# Shaping a minibinder against a HepT-like domain

A histidine near the end of a helix stands out on the target, a HepT-like domain-containing protein from Ignavibacteria. Several side chains of the starting 64-residue minibinder gather around it.

Target sequence: MHNQRYLQEVALELENLTFLIQELQKIIDAQELNEPDIVLKTATSSFMAQYYTGIENILKRISKYFSIPLPKSDSWHFELFSFFCNPPHSHLPILFTDDIKNEINELRKFRHRFHHGYSFTLEWDELLIGAKTVIDTFKPFSQNVNSFLQKSIKINS

Starting binder: EEDLLEIFFAALKALAERGSSIKVLKAFVNNFKDVAKENPNLGYSKKEIDEAIKEMEKIIKKYQ

The predicted pose of the binder on its target:
Amino acid sequence: MHNQRYLQEVALELENLTFLIQELQKIIDAQELNEPDIVLKTATSSFMAQYYTGIENILKRISKYFSIPLPKSDSWHFELFSFFCNPPHSHLPILFTDDIKNEINELRKFRHRFHHGYSFTLEWDELLIGAKTVIDTFKPFSQNVNSFLQKSIKINS
Amino acid sequence: EEDLLEIFFAALKALAERGSSIKVLKAFVNNFKDVAKENPNLGYSKKEIDEAIKEMEKIIKKYQ
């Protein structure tokens, strides 16, 4: 069955994100009033960036399944994000509903800064906001993905 | 003037010592690879990056 592999790959990406959320939650729970050292800030920043990378992998897999070409411009990360906003590109689902759209877009921008900049200038207060955004957006995002996948199974059965 | 490679190594070791899963450790190294590819101005040669990646993978294997 063609769609069985696709569904398994998306489910695996969601599972990998669950492990990442758990690690980020452990870091947050272990931090009381004290600012962590640069080592722990770097790990936190990396997990925030990895979260958006995992989301983007899901977007790419859905786009590929529907034969929708990936964007090729220098702003392709934002264009791909936009494909799954309201209104969506072509027949793609709305995965970034109004409750999470702006928050996840900020994580996209953070990933760009992390990959092109530096962990040395990151303030813990800002990282905490980002880490909470990661944790708070995962369940709604996962539900949007799973709801779409359930519709895809029903249509193809 | 802190060495970014030293910081990534220390963070990986700390995650491994805390019992982070192999999936998380591999994801951390993959993120470093992406950072290095997307930012060629980090001040490290390709050889230094490749050697660092190999050493990070050895750390993961040690904790399997």

That histidine is the target's His115, and it meets the binder's second helix. The binder's first helix lies against target residues Ile38, Val39, Thr42, Ala43 and Phe47. All structures and outcomes here come from computation, with no measurement to confirm them.

Every substitution is in the binder. Each variant is compared with the parent sequence, the best design up to that point.

## Glu38 to Lys

Problem: What does reversing the charge at Glu38, in the second helix, do?

Solution: The variant ranks lower. Glu38 forms a salt bridge with the target's Arg111 and hydrogen bonds with His115 and the His116 backbone. The lysine variant cannot be placed reliably, plausibly because a positive charge now faces Arg111.

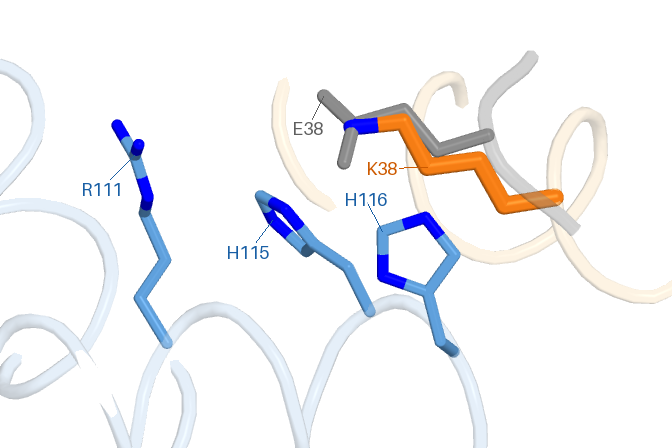
Glu38 to Lys near Arg111, His115 and His116, with the old side chain gray, the new one orange and target residues blue. In every panel, a dashed line is a polar contact in that particular model; a bond that most other predictions lack is treated as absent in the text.

## Phe28 to Lys

Problem: Can lysine replace this ring in the second helix?

Solution: The modelled interface deteriorates sharply. Phe28 rests on the target's Ala43 and Ser46, small residues that leave room for a broad ring. A flexible, charged chain probably covers them poorly, though its position is uncertain.

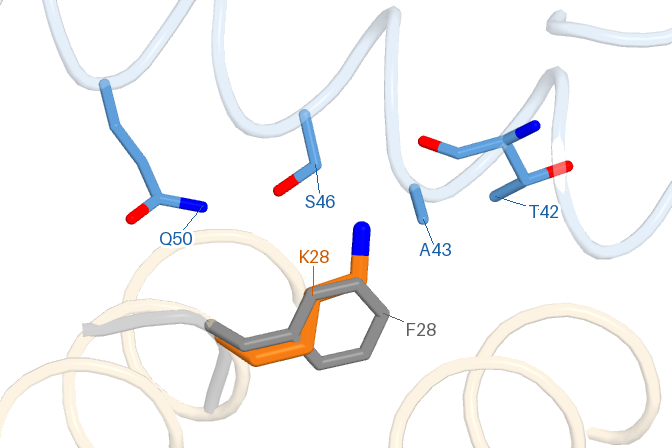
Phe28 to Lys, overlaid on the earlier design's pose, near target Thr42, Ala43, Ser46 and Gln50.

## Ala11 to Pro and Lys23 to Gln

Problem: How does this pair, one in each contacting helix, fare?

Solution: It is predicted to be harmful, and no dependable pose emerges. In the parent, Ala11 grazes the target's Val39, while Lys23 pairs with Glu15 and leans on Phe19. Proline can disrupt a helix and glutamine lacks the charge, so either could be responsible.

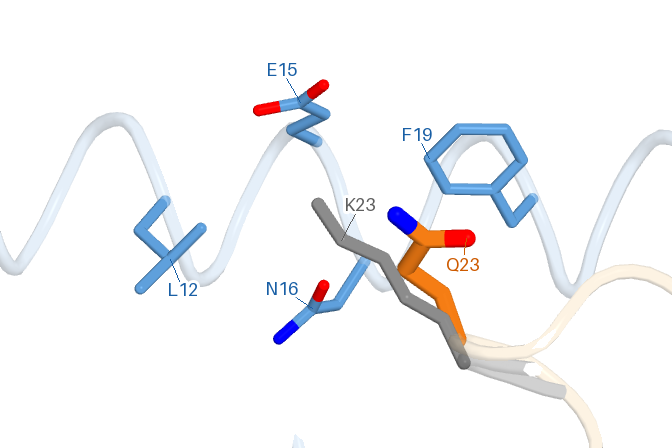
Lys23 to Gln beside target Leu12, Glu15, Asn16 and Phe19.

## Asn31 to Thr and Glu38 to Arg

Problem: What follows from changing both polar residues in the second helix?

Solution: The variant is predicted to bind more weakly, with its placement unresolved. Asn31 hydrogen-bonds to the target's Ser46 and His115, a span that shorter threonine may not manage. Arginine, like lysine before it, could repel the target's Arg111. The two effects cannot be separated.

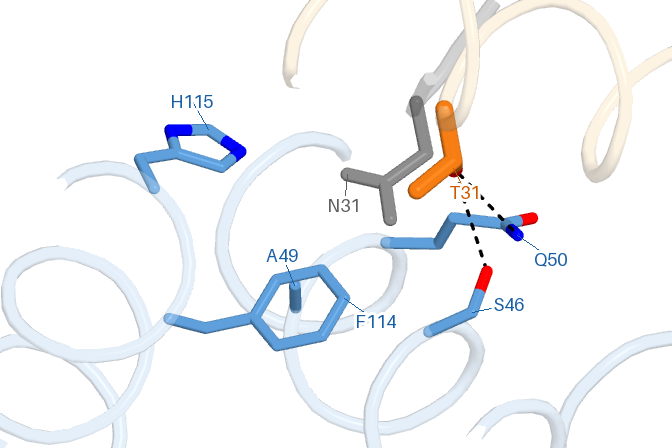
Asn31 to Thr among target Ser46, Ala49, Gln50, Phe114 and His115.

## Ala11 to Leu

Problem: What does a larger side chain do here in the first helix?

Solution: It is predicted to destabilize the complex severely. Alanine only brushes the target's Val39, but light contact need not mean spare room. Leucine may crowd the interface, although there is no trustworthy pose to check.

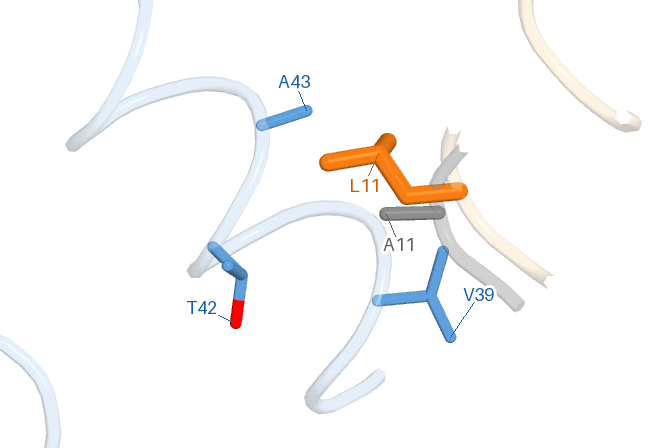
Ala11 to Leu near target Val39, Thr42 and Ala43.

## Tyr44 to Leu

Problem: How does exchanging this loop residue affect the design?

Solution: The variant ranks higher and becomes the parent sequence. Neither side chain touches the target consistently, and the binder's Phe28 loses its contact with target Ala43. The contacts do not explain the gain.

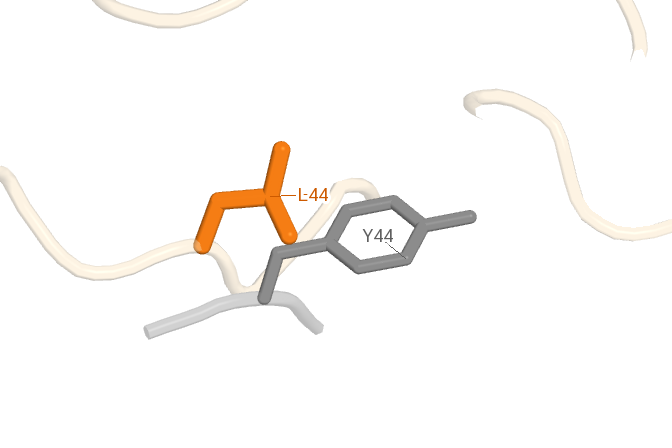
Tyr44 to Leu, with no target residue close enough to draw.

## Lys23 to Arg

Problem: Does it matter which positive residue occupies this second-helix position?

Solution: The substitution is predicted to be harmless, but no better, so Lys23 stays. In the current parent, lysine only packs against the target's Phe19. Arginine retains that contact and adds a salt bridge to Glu15 and a hydrogen bond to Asn16. Exposed polar contacts may gain little because they compete with water.

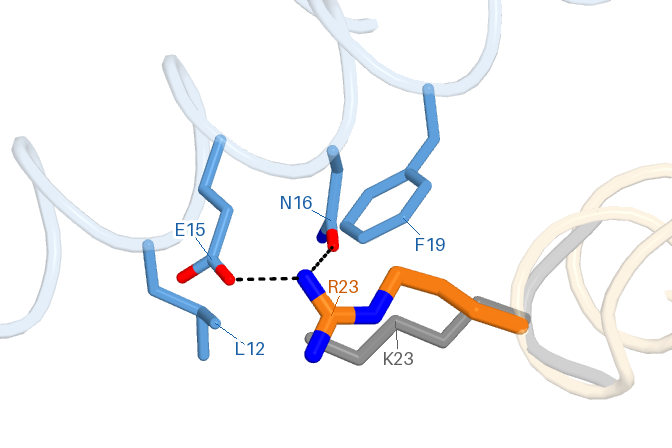
Lys23 to Arg beside target Leu12, Glu15, Asn16 and Phe19.

## Leu15 to Gln and Phe28 to His

Problem: What happens with a more polar residue in each contacting helix?

Solution: The variant ranks far lower and has no credible pose. Leu15 covers the target's Ala43 and Phe47, and Phe28 lies against Ser46. Polar groups probably suit this largely nonpolar patch poorly, but neither substitution can be blamed individually.

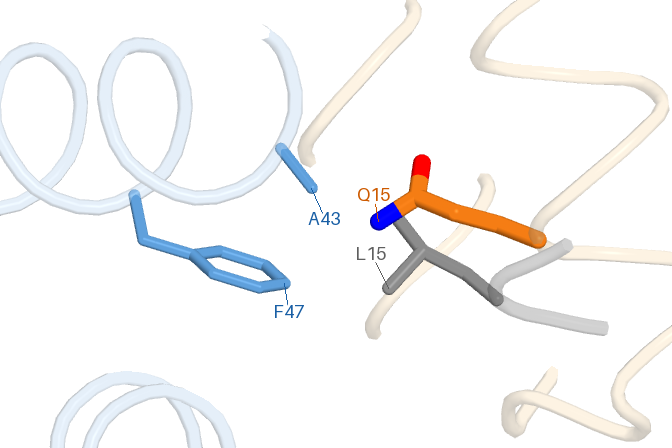
Leu15 to Gln next to target Ala43 and Phe47.

## Phe28 to Leu

Problem: What if position 28 stays hydrophobic but loses its ring?

Solution: Much weaker binding is predicted. Phenylalanine sits on the target's Ser46, whereas the leucine variant finds no convincing placement. Hydrophobicity alone appears insufficient, suggesting that the ring's size and flat shape matter.

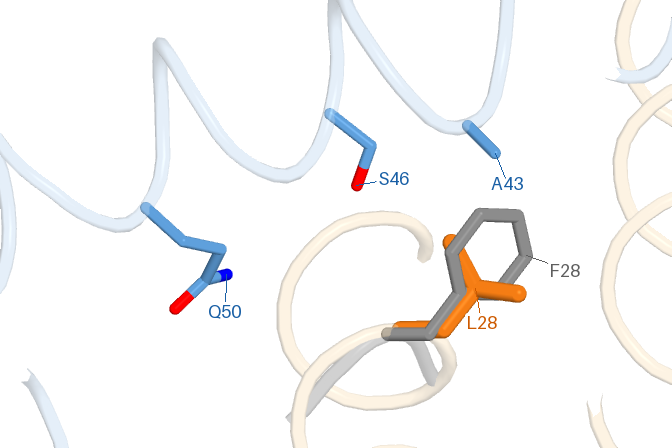
Phe28 to Leu near target Ala43, Ser46 and Gln50.

## Leu4 to His

Problem: How does histidine fare early in the first helix?

Solution: The ranking is essentially unchanged, and the parent keeps Leu4. Leucine skims the target's Tyr118, while histidine settles against Phe120. This edge of the interface seems to accept either.

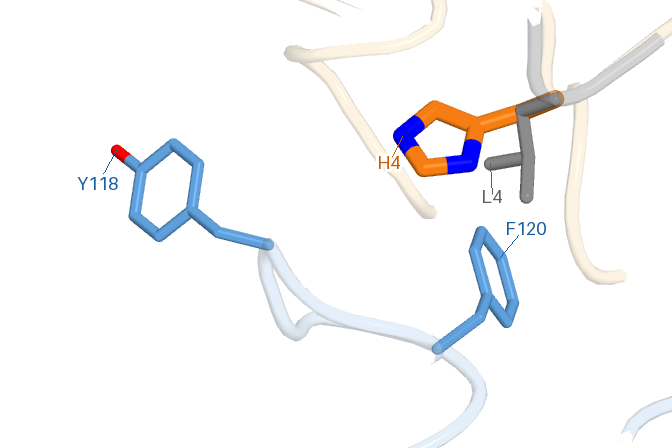
Leu4 to His beside target Tyr118 and Phe120.

## Glu2 to Trp

Problem: What does a large ring do at the binder's N-terminal end?

Solution: Predicted binding stays about level, so Glu2 remains. Glutamate has no lasting target contact, and tryptophan reaches the target's Val39. A contact made from a potentially mobile chain end may be worth little.

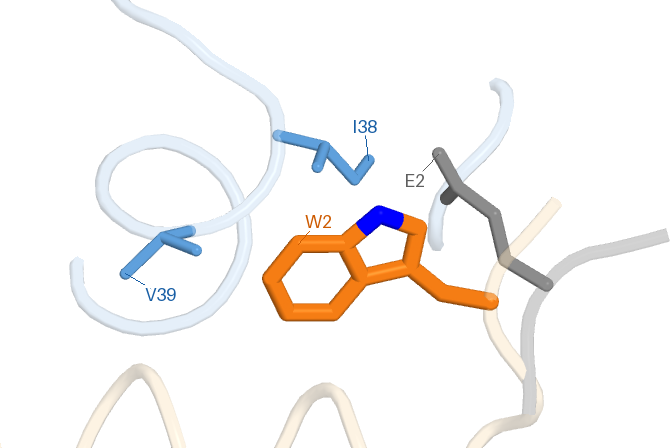
Glu2 to Trp near target Ile38 and Val39.

## Val24 to Pro and Phe28 to Gln

Problem: How does the design respond to these substitutions a helical turn apart?

Solution: The modelled interface deteriorates greatly, leaving the pose in doubt. Val24 nestles among the target's Phe19, Glu23 and Phe47. Proline may distort the second helix, while glutamine removes the ring that lies on target Ser46. Both could contribute.

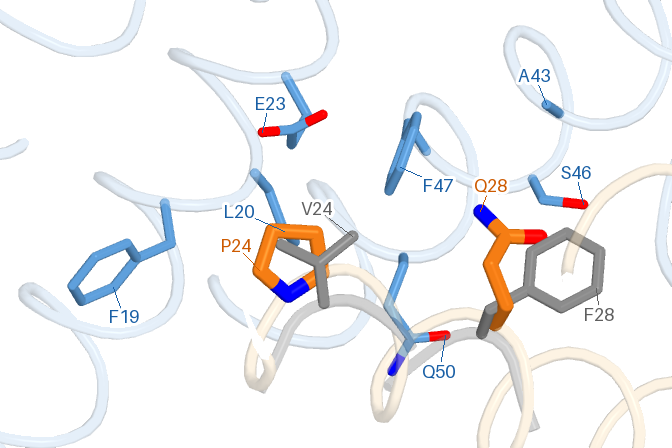
Val24 to Pro and Phe28 to Gln near target Phe19, Glu23, Ala43, Ser46 and Phe47.

## Val35 to Ile and Asn39 to His

Problem: What comes of changing the second helix and the following loop together?

Solution: The pair is predicted to be very harmful. Val35 contacts the target's Phe114 and His115, and Asn39 makes a backbone-to-backbone hydrogen bond with His115. Added bulk at either position might disturb this arrangement, but the variant's pose is too uncertain to tell.

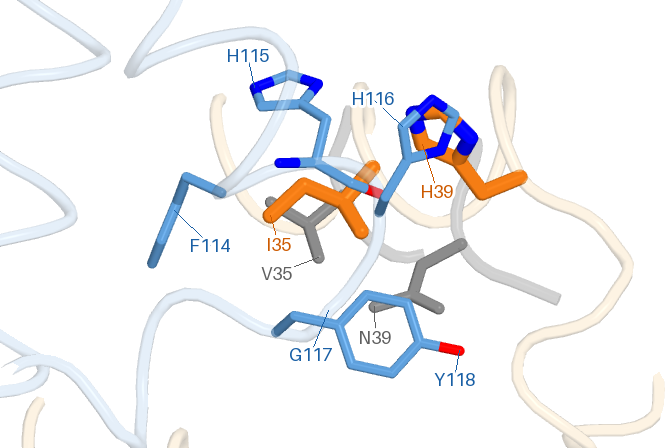
Val35 to Ile and Asn39 to His along the target stretch from Phe114 to Tyr118.

## Ile7 to Leu and Val35 to Ile

Problem: How does Ile35 fare when paired with a first-helix substitution?

Solution: This variant is predicted to bind more tightly, and both substitutions enter the parent sequence. Ile7 touches the target's Thr42, while leucine also reaches Ile38 and Phe120. Ile35 keeps valine's partners, target Phe114 and His115, and the binder's Asn39 gains a hydrogen bond to the His115 backbone.

Fuller nonpolar packing may explain the gain, though neither substitution is tested alone. Since Ile35 is accommodated here, His39 becomes the likelier cause of the previous loss.

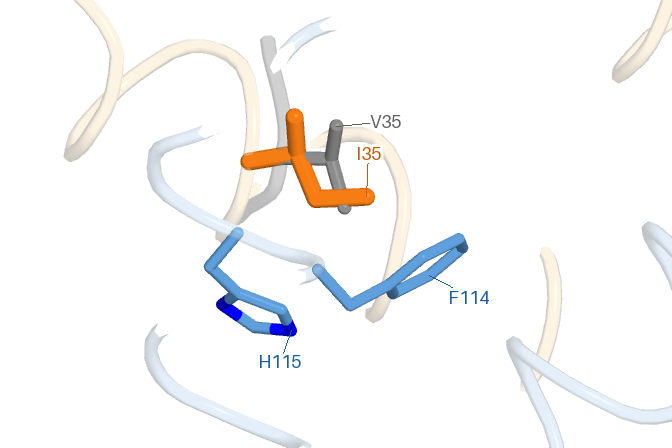
Val35 to Ile against target Phe114 and His115.

## Val24 to Leu

Problem: What does one extra carbon do at this second-helix position?

Solution: The variant ranks much lower. Leucine keeps valine's contacts with the target's Glu23 and Phe47 but trades Phe19 for Leu20. The longer, differently branched side chain seems to fit this hollow less well.

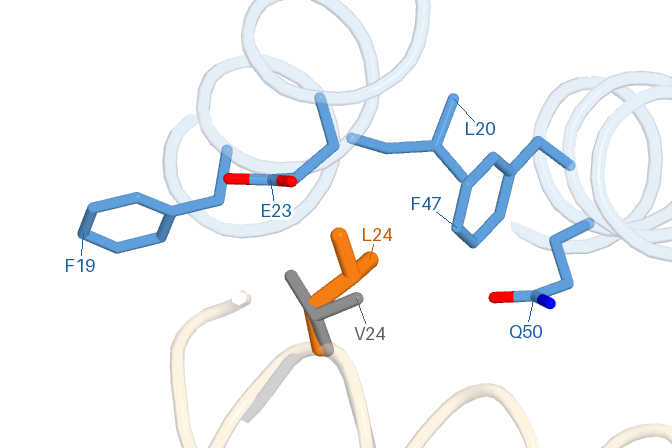
Val24 to Leu among target Phe19, Leu20, Glu23, Phe47 and Gln50.

## Ala27 to Gly

Problem: What is the effect of removing a methyl group from the second helix?

Solution: The modelled interface improves, and Gly27 is kept. Both residues make only marginal contact with the target's Gln50, so the contacts leave the gain unexplained. Glycine usually weakens a helix, but here it might ease a close approach.

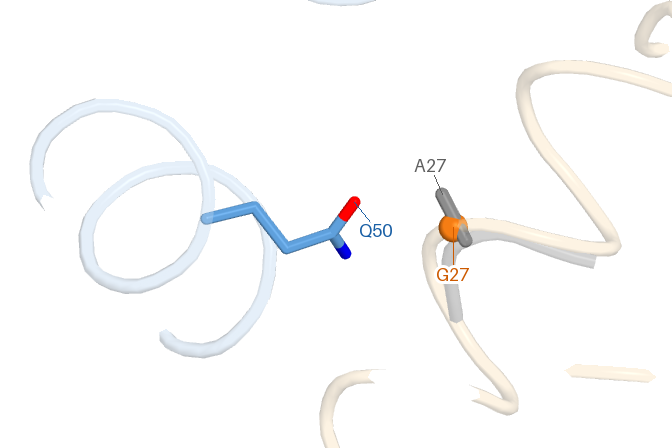
Ala27 to Gly beside target Gln50.

## What this target wants

The best design carries Ile7 to Leu, Ala27 to Gly, Val35 to Ile and Tyr44 to Leu. It ranks far above the start, and its interface is predicted with confidence.

Final binder: EEDLLELFFAALKALAERGSSIKVLKGFVNNFKDIAKENPNLGLSKKEIDEAIKEMEKIIKKYQ

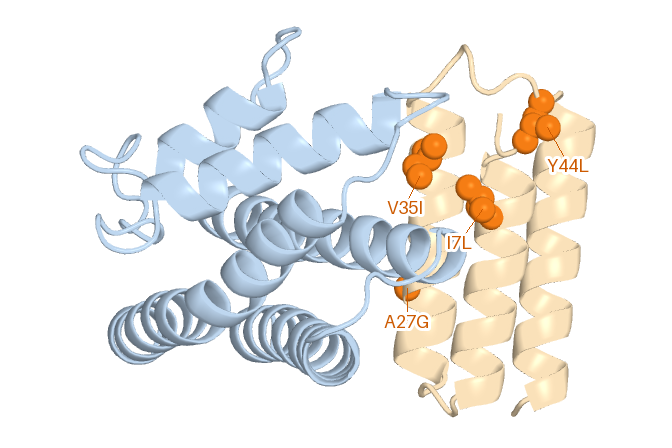
The final complex, with the target pale blue, the binder pale orange and side chains that differ from the start as orange spheres.

The predictions favor closely fitted nonpolar side chains: binder Phe28 over target Ala43 and Ser46, Val24 between Phe19 and Phe47, and a small residue at binder position 11. Leu7 on target Ile38 and Thr42 and Ile35 on Phe114 and His115 are favored as a pair. Binder Phe8, Ala10 and Leu15 complete the packing, though none is varied alone.

Around the target's His115, the models favor keeping the binder's polar network: acidic Glu38 opposite Arg111, with Asn31 and Asn39 supplying hydrogen bonds. Lysine or arginine serves at binder position 23, near target Glu15. Gly27 and Leu44 are predicted to be helpful for reasons that remain unclear.

The predictions argue against replacing Phe28, enlarging Ala11 or Val24, or placing a positive charge at binder position 38. Helical prolines and a polar residue at position 15 are suspect, though seen only in combinations. New contacts from binder positions 2 and 4 bring no predicted benefit.